User: The target is the addiction module toxin RelE from the Microgenomates group.

Target sequence: MDEKWKIELYENARGEKLVEEFFDSLEAKARLKINHAIELLETFGLEGGYPHVKKLIGSDLWEYRILGSDSIRIFYVSMTGKIFLILHGFKKKKQKTPTKEIRIAEGRLEEYIMRKKPKK

Starting nanobody, with each chain numbered sequentially: QVQLQESGGGLVQPGGSLRLSCAASGFVQQPSRTSWVRQAPGEGREWVSSINRRTGGRYYDDSVKGRFTIARDNVKNTLYLLMDSLKSDDTAVYYCTTRRFVPSDQDIEVVWGQGTQVTVSS

This is the structural model for those sequences.
């Protein structure tokens, strides 16, 4: 049995669970779909996201599309060591992903990397 | 194997200038993003500046905007942080860090340098 991917939801340096809080704000049906998507990613990695994921142009981010009337999107990265870091979730109101949401996820990635520098 | 080495730190008076260098070795492909991060004694790490190679974007923390400039020399595979109008609050160990996309695993890999000390005091 292959080792599972470690799923990590972004928390800022103060321990605020920003991604989990977003998930908790959603209606029950949407939350169940997110839980299922996370289980697939945990079990299968990027293959578990097929065909609902795409790599964003000009970024290291992946976008996971949660199907349904809410049009939920999740930004994440795959990091060395089988770590799946979920950075940001939002409800998409337009066809294009807003640049603002990409900036939020990119900023969280930078903060995460800075905080997780290997100890000397 | 990718390695980063910072240099150019030192002691300088307030209002002075320094240029930090980050020499990279072992790159097969150019990295997607390279950043400067600093850490003062007894403090947490603070992001300073980044350059996104794919978009050409250059970004600065508000505390250094207008005083610091990030620049790259692709021929020498070296990243610079040009620091002007230095203040005592800028005293820290400065690290460069880079991330690159590893296509075979579809992962990002993060590499850190060893750091260079900048001290601003009269």
């Amino acid at each position: 049995m292959d080792e599972k991917w470690k799923i990590e939801l972004y928390e800022n340096a103060r321990g605020e669970k920003l991604v989990e809080e977003f998930f908790d704000s959603l209606e029950a049906k949407a939350r169940l779909k997110i839980n299922h998507a996370i289980e697939l990613l945990e079990t299968f990695g990027l293959e578990g996201g097929y065909p609902h994921v795409k790599k964003l142009i000009g970024s290291d981010l992946w976008e996971y599309r949660i199907l349904g009337s809410d049009s939920i999107r999740i930004f994440y990265v795959s990091m060395t060591g089988k770590i799946f870091l979920i950075l940001h979730g939002f409800k998409k109101k337009k066809q294009k992903t807003p640049t603002k949401e990409i900036r939020i996820a990119e900023g969280r990635l930078e903060e995460y990397i800075m905080r997780k520098k290997p100890k000397k | 194997q990718v390695q980063l080495q910072e240099s150019g730190g030192g002691l300088v008076q307030p209002g002075g200038s320094l240029r930090l260098s980050c020499a990279a070795s072992g790159f097969v492909q150019q990295p997607s993003r390279t950043s400067w991060v600093r850490q003062a004694p007894g403090e947490g790490r603070e992001w300073v500046s980044s350059i996104n190679r794919r978009t050409g974007g250059r970004y600065y923390d508000d505390s250094v905007k207008g005083r610091f400039t990030i620049a790259r020399d692709n021929v020498k595979n070296t990243l610079y942080l040009l620091m002007d109008s230095l203040k005592s609050d800028d005293t820290a160990v400065y690290y460069c860090t880079t991330r690159r996309f590893v296509p075979s695993d579809q992962d990002i890999e993060v590499v850190w340098g060893q750091g260079t000390q900048v001290t601003v005091s009269s």

All structures and outcomes here come from computation, not from experiment.

In the first trial, is complex formation favored or disfavored by the binder mutations D107->I + I108->L?

Advisor: Favored, in the prediction, so this variant becomes the running best. Binder position 107, in CDR3, gives up its hydrogen bond to target S78, but the isoleucine reaches target W5 while staying against M79 and T80. Binder L108 keeps the backbone pairing with target S78, loses that with T80, and trades target M79 for L109. Added nonpolar contact may explain the gain, though neither mutation can be credited alone.

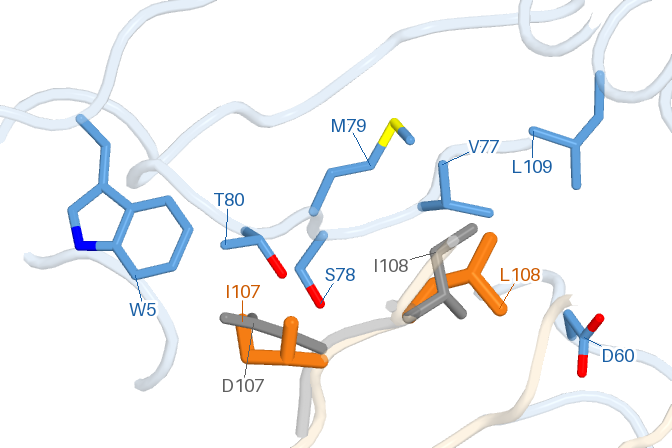
D107->I + I108->L near target W5, V77, S78, M79, T80 and L109, with old side chains gray, new ones orange and target residues blue. Only one of the repeated predictions is pictured each time, with dashes for its possible hydrogen bonds; the text follows the consensus of the predictions, so the two can differ.

User: True or false: relative to the running best, T97->E + R99->V would favor binding.

Advisor: False; it is predicted to disfavor binding strongly. In CDR3, binder T97 only grazes target I113, but R99 forms salt bridges with target D60, E106 and E110 and rests on L109. The variant has no reliable pose, perhaps because it removes a positive charge and adds a negative one near this acidic patch.

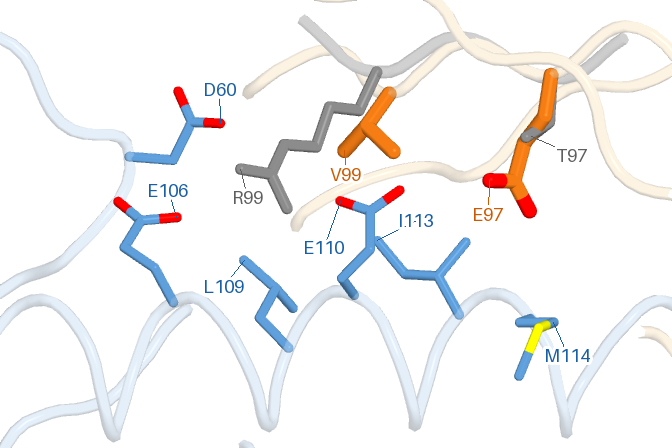
T97->E + R99->V overlaid on the earlier pose, with target D60, E106, E110 and I113.

User: With R54->S + R99->Y, does the binder become less sticky toward the target?

Advisor: Yes, it is expected to be far less sticky. Binder R54, in CDR2, pairs with target D60, although it also sits near the like charge of target K55. Neither serine nor tyrosine can replace an arginine's salt bridges, which may be why no convincing complex emerges.

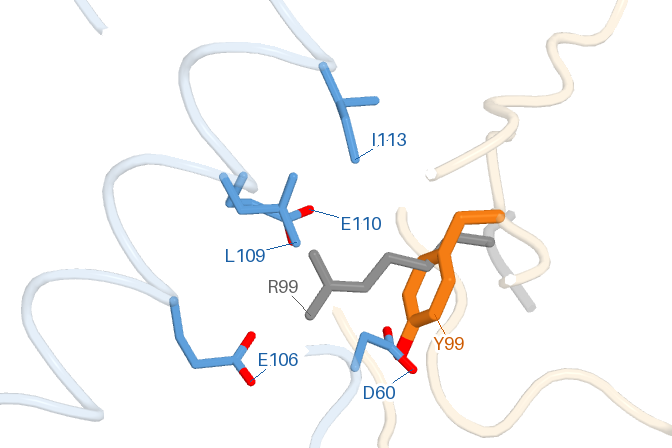
R99->Y overlaid on the earlier pose, with target D60, E106, L109 and E110.

User: Is complex formation favored or disfavored by R33->V + R54->G + R99->W + F101->L?

Advisor: Heavily disfavored, as modelled. Besides the arginines at 54 and 99, the binder loses R33 in CDR1, which pairs with target E110, and the F101 ring in CDR3, which lies against target K55. The new side chains cannot be placed with confidence, but lost positive charge is again a plausible cause.

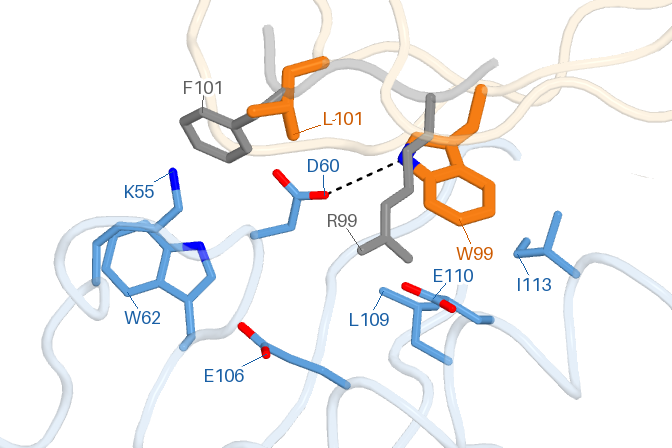
R99->W + F101->L with target K55, D60, W62, E106 and E110.

User: True or false: R99->K alone would favor binding.

Advisor: False; predicted binding is much poorer, with no dependable pose. This trial isolates binder position 99 and suggests that charge alone is insufficient. Arginine's broad guanidinium group can hydrogen-bond in several directions, and the shorter lysine probably cannot span the target's acidic patch in the same way.

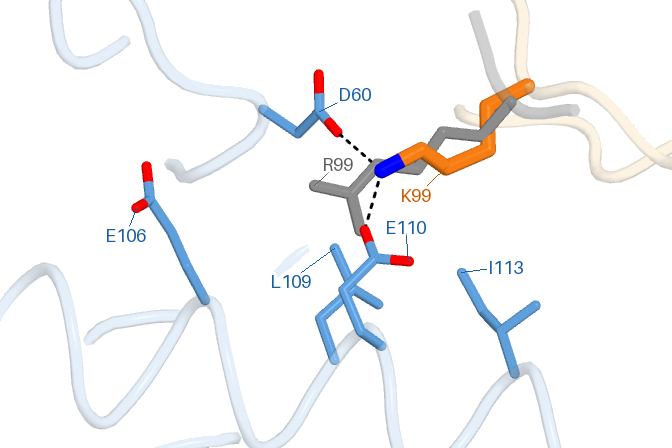
R99->K with target D60, E106, L109, E110 and I113.

User: Does S32->T + V110->L make the binder less sticky?

Advisor: Yes, far less sticky in the prediction. Binder S32, in CDR1, hydrogen-bonds to target D60, and binder V110, in CDR3, leans on target I113. Both replacements add bulk, so crowding is possible, but the variant's placement is too uncertain to show it.

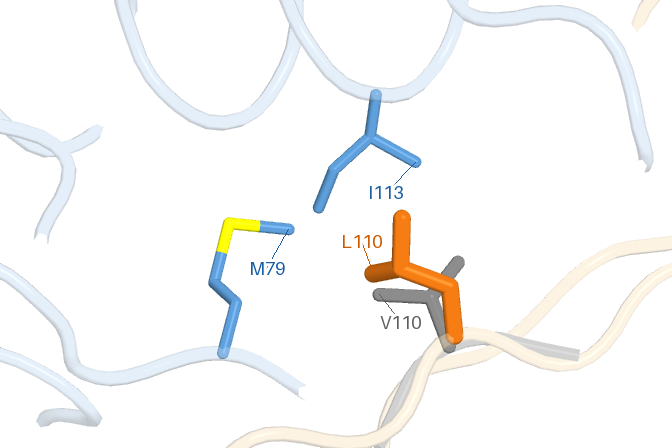
V110->L with target M79 and I113.

User: Do R54->L + L108->T favor or disfavor complex formation?

Advisor: They are computed to disfavor it. Binder L54 touches target G58 in place of the salt bridge to D60. Binder T108 still meets target D60 and pairs with the S78 backbone, but no longer reaches target V77 or L109. The smaller, more polar side chain may fill this spot poorly, although either mutation could contribute.

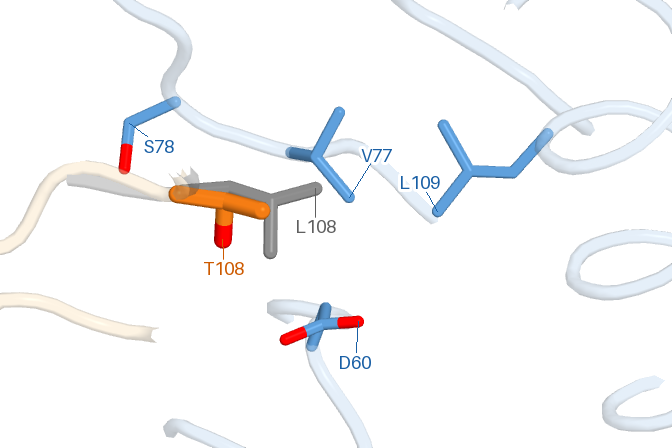
L108->T with target D60, V77, S78 and L109.

User: True or false: R54->N + Q106->L would favor binding.

Advisor: False; predicted binding is about the same, and the running best stays. Binder N54 rests on target G58, giving up both the attraction to D60 and the repulsion from K55, which may offset each other. In CDR3, binder L106 keeps target W62 but loses L46 and the backbone hydrogen bond to S78. Elsewhere, binder R33, F101 and I107 gain packing against target E110, D60 and L46, respectively, while binder L108 leaves D60.

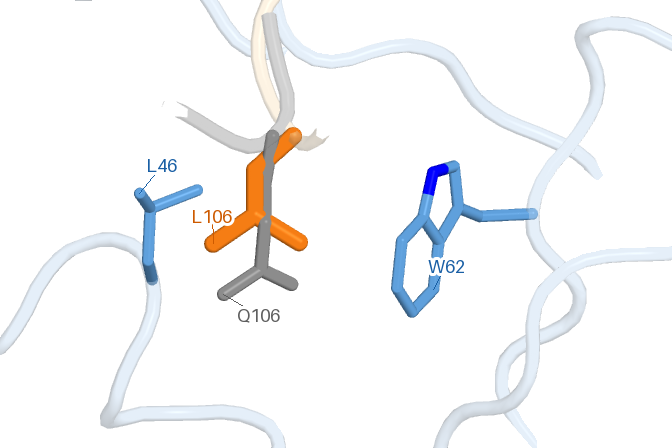
Q106->L with target L46 and W62.

User: With L108->S, does the binder become less sticky?

Advisor: Yes, it is modelled as much less sticky, and no trustworthy pose remains. Serine could in principle still pair with the backbone of target S78, so the likelier cost is leucine's nonpolar contact with target V77 and L109. That also fits the earlier threonine variant.

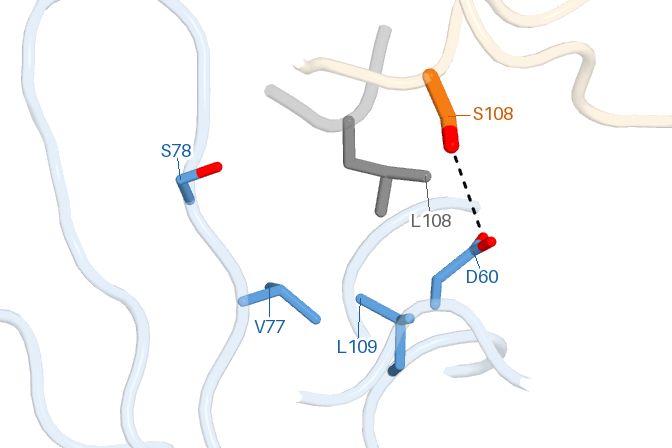
L108->S with target D60, V77, S78 and L109.

User: Is complex formation favored or disfavored by R33->E + S35->D + R99->G + F101->Y?

Advisor: Strongly disfavored, according to the prediction. The binder loses the salt bridges of R33 and R99, adds a hydroxyl to the ring beside target K55, and puts acids at CDR1 positions 33 and 35, both near target E110. Charge repulsion is a reasonable inference, though there is no settled pose to inspect.

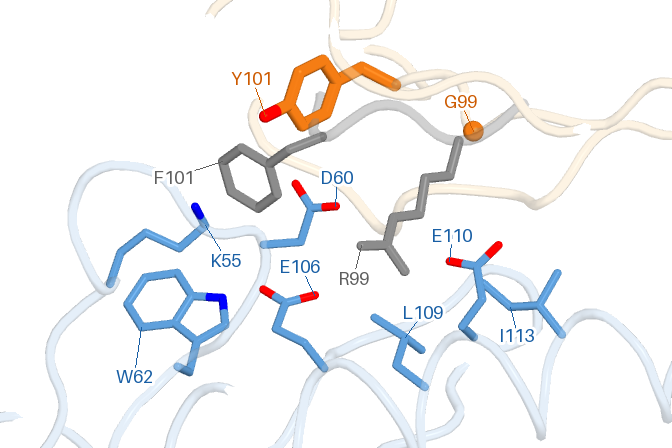
R99->G + F101->Y overlaid on the earlier pose, with target K55, D60, E106 and E110.

User: True or false: S32->H + I107->Q + E109->N + V110->F would favor binding.

Advisor: False; it is expected to weaken binding greatly. Binder positions 32 and 110 take on rings where small side chains meet target D60 and I113. Binder position 107 turns polar beside target W5 and M79, and binder E109, which only brushes target T80, loses its charge. Without a credible pose, the contacts cannot say which matters most.

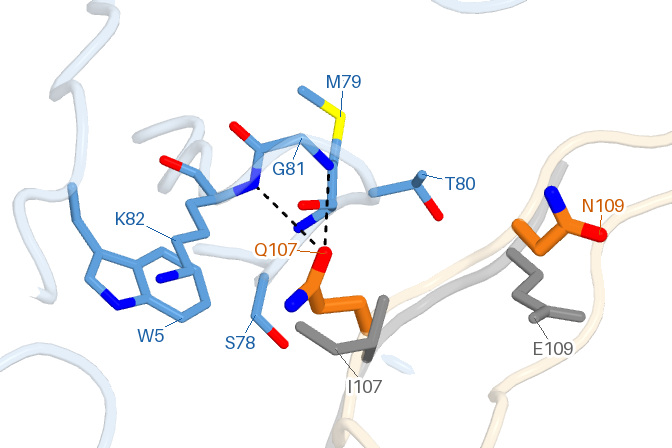
I107->Q + E109->N with target W5, S78, M79 and T80.

User: Does R99->H + V110->I leave the binder less sticky?

Advisor: Yes, far less sticky as computed, with no clear binding arrangement. Histidine is short and mostly neutral, so it is unlikely to replace binder R99 among the target's acids. That could account for the whole result, leaving the effect of isoleucine beside target I113 unknown.

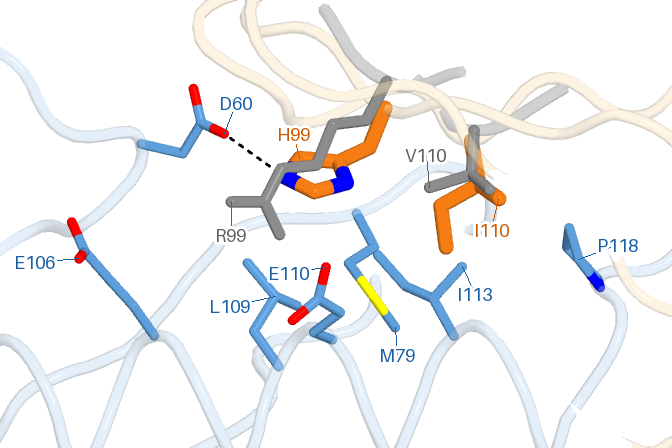
R99->H + V110->I with target D60, E106, E110 and I113.

User: Is complex formation favored or disfavored by Q30->R + T34->Q?

Advisor: Favored in the model, and both mutations are carried forward. Neither CDR1 position makes a consistent target contact before or after. Elsewhere, binder F101, I107 and E109 gain contact with target D60, L46 and T80, respectively, while binder Q106 loses its hydrogen bond to target S78 and binder L108 moves off D60. An indirect effect on loop shape is possible, but the contacts do not explain the gain.

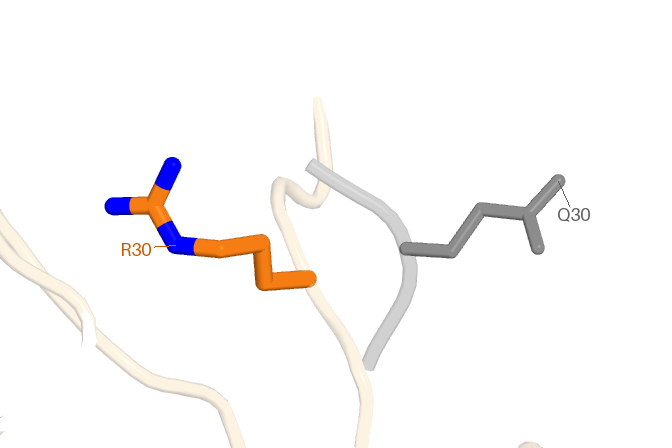
Q30->R with the earlier binder overlaid on the variant's pose and no target residue near enough to draw.

User: True or false: S32->T + R54->N + F101->L + E109->D would favor binding.

Advisor: True, as predicted by the model, and this becomes the running best. Binder T32 keeps the hydrogen bond to target D60 and adds packing there, while binder D109 adds a hydrogen bond to target T80. Binder N54 has no lasting contact, and L101 only skims target K55. Binder N52 now bonds to the backbone of target G58, binder R99 picks up target E106 again and binder L108 returns to D60, though binder R45 loses its bond to the backbone of target R115.

No single mutation can take the credit. Still, T32 is tolerated here, which hints that V110->L is the costly part of S32->T + V110->L.

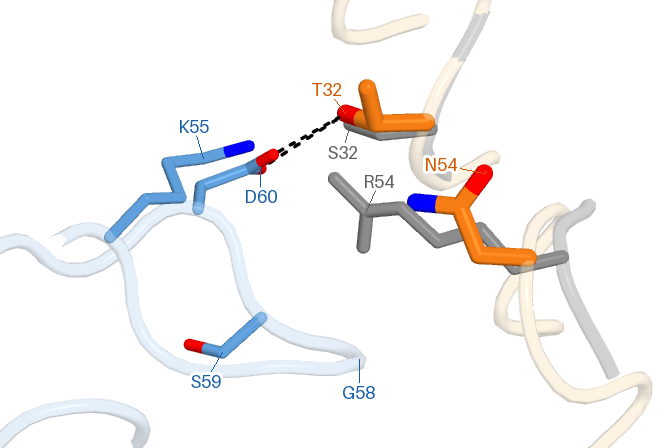
S32->T + R54->N with target K55, G58, S59 and D60.

User: With P103->A, does the binder become less sticky?

Advisor: No, it is predicted to become stickier, and the mutation is kept. Neither proline nor alanine at this CDR3 position holds a contact with the target. Binder R99 even loses its salt bridge to target E106, and binder Q106 leaves target W62, so the contacts offer no explanation. Removing proline's backbone constraint may let the loop settle differently.

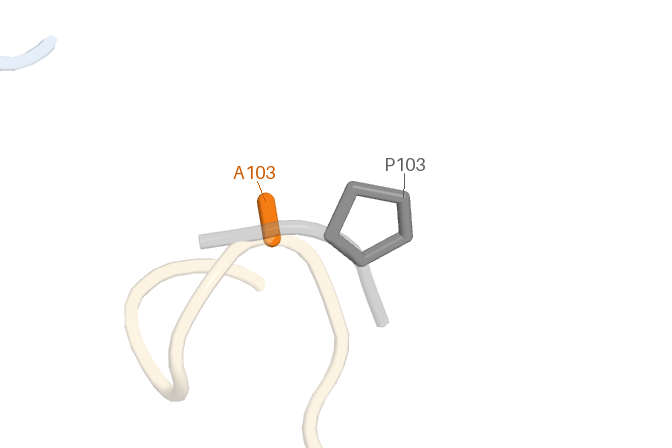
P103->A, with no target residue close enough to be shown.

User: Which design is best overall, and what does this target want from a binder?

Advisor: The best carries Q30->R + S32->T + T34->Q + R54->N + F101->L + P103->A + D107->I + I108->L + E109->D. Its predicted binding is far better than that of the starting nanobody, and its interface is modelled with confidence.

Final sequence: QVQLQESGGGLVQPGGSLRLSCAASGFVQRPTRQSWVRQAPGEGREWVSSINRNTGGRYYDDSVKGRFTIARDNVKNTLYLLMDSLKSDDTAVYYCTTRRLVASDQILDVVWGQGTQVTVSS

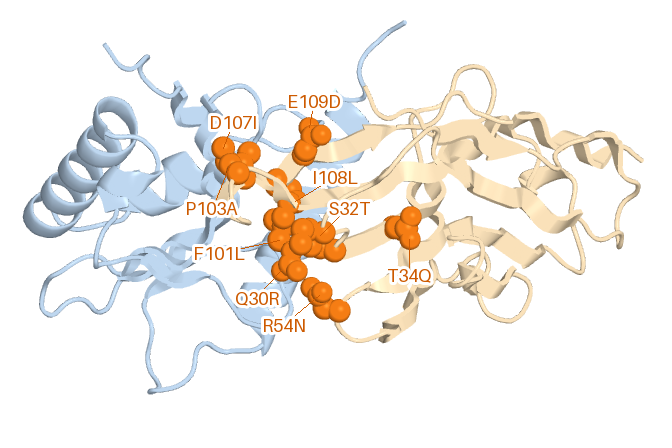
The final complex, with the target pale blue, the binder pale orange and side chains that differ from the start as orange spheres.

The predictions favor arginine at binder position 99, facing target D60 and E110, and a large aliphatic side chain at binder 108, whose backbone pairs with target S78 and T80. Single mutations support both. On the weaker evidence of combined mutations, they favor a nonpolar I107 against target W5, L46 and M79, a small hydroxyl side chain at binder 32 for target D60, and a hydrogen-bonding aspartate at binder 109 for target T80. Binder R54 and F101 appear replaceable.

Binder V110 and the framework residues V37, R45, W47, Y95 and W112 cover the target's surface from E110 to P118, although no trial varies those framework positions.

The predictions argue against replacing R99, even with lysine, and against small polar residues at binder 108. More tentatively, they also disfavor enlarging binder V110 or adding acids near target E110.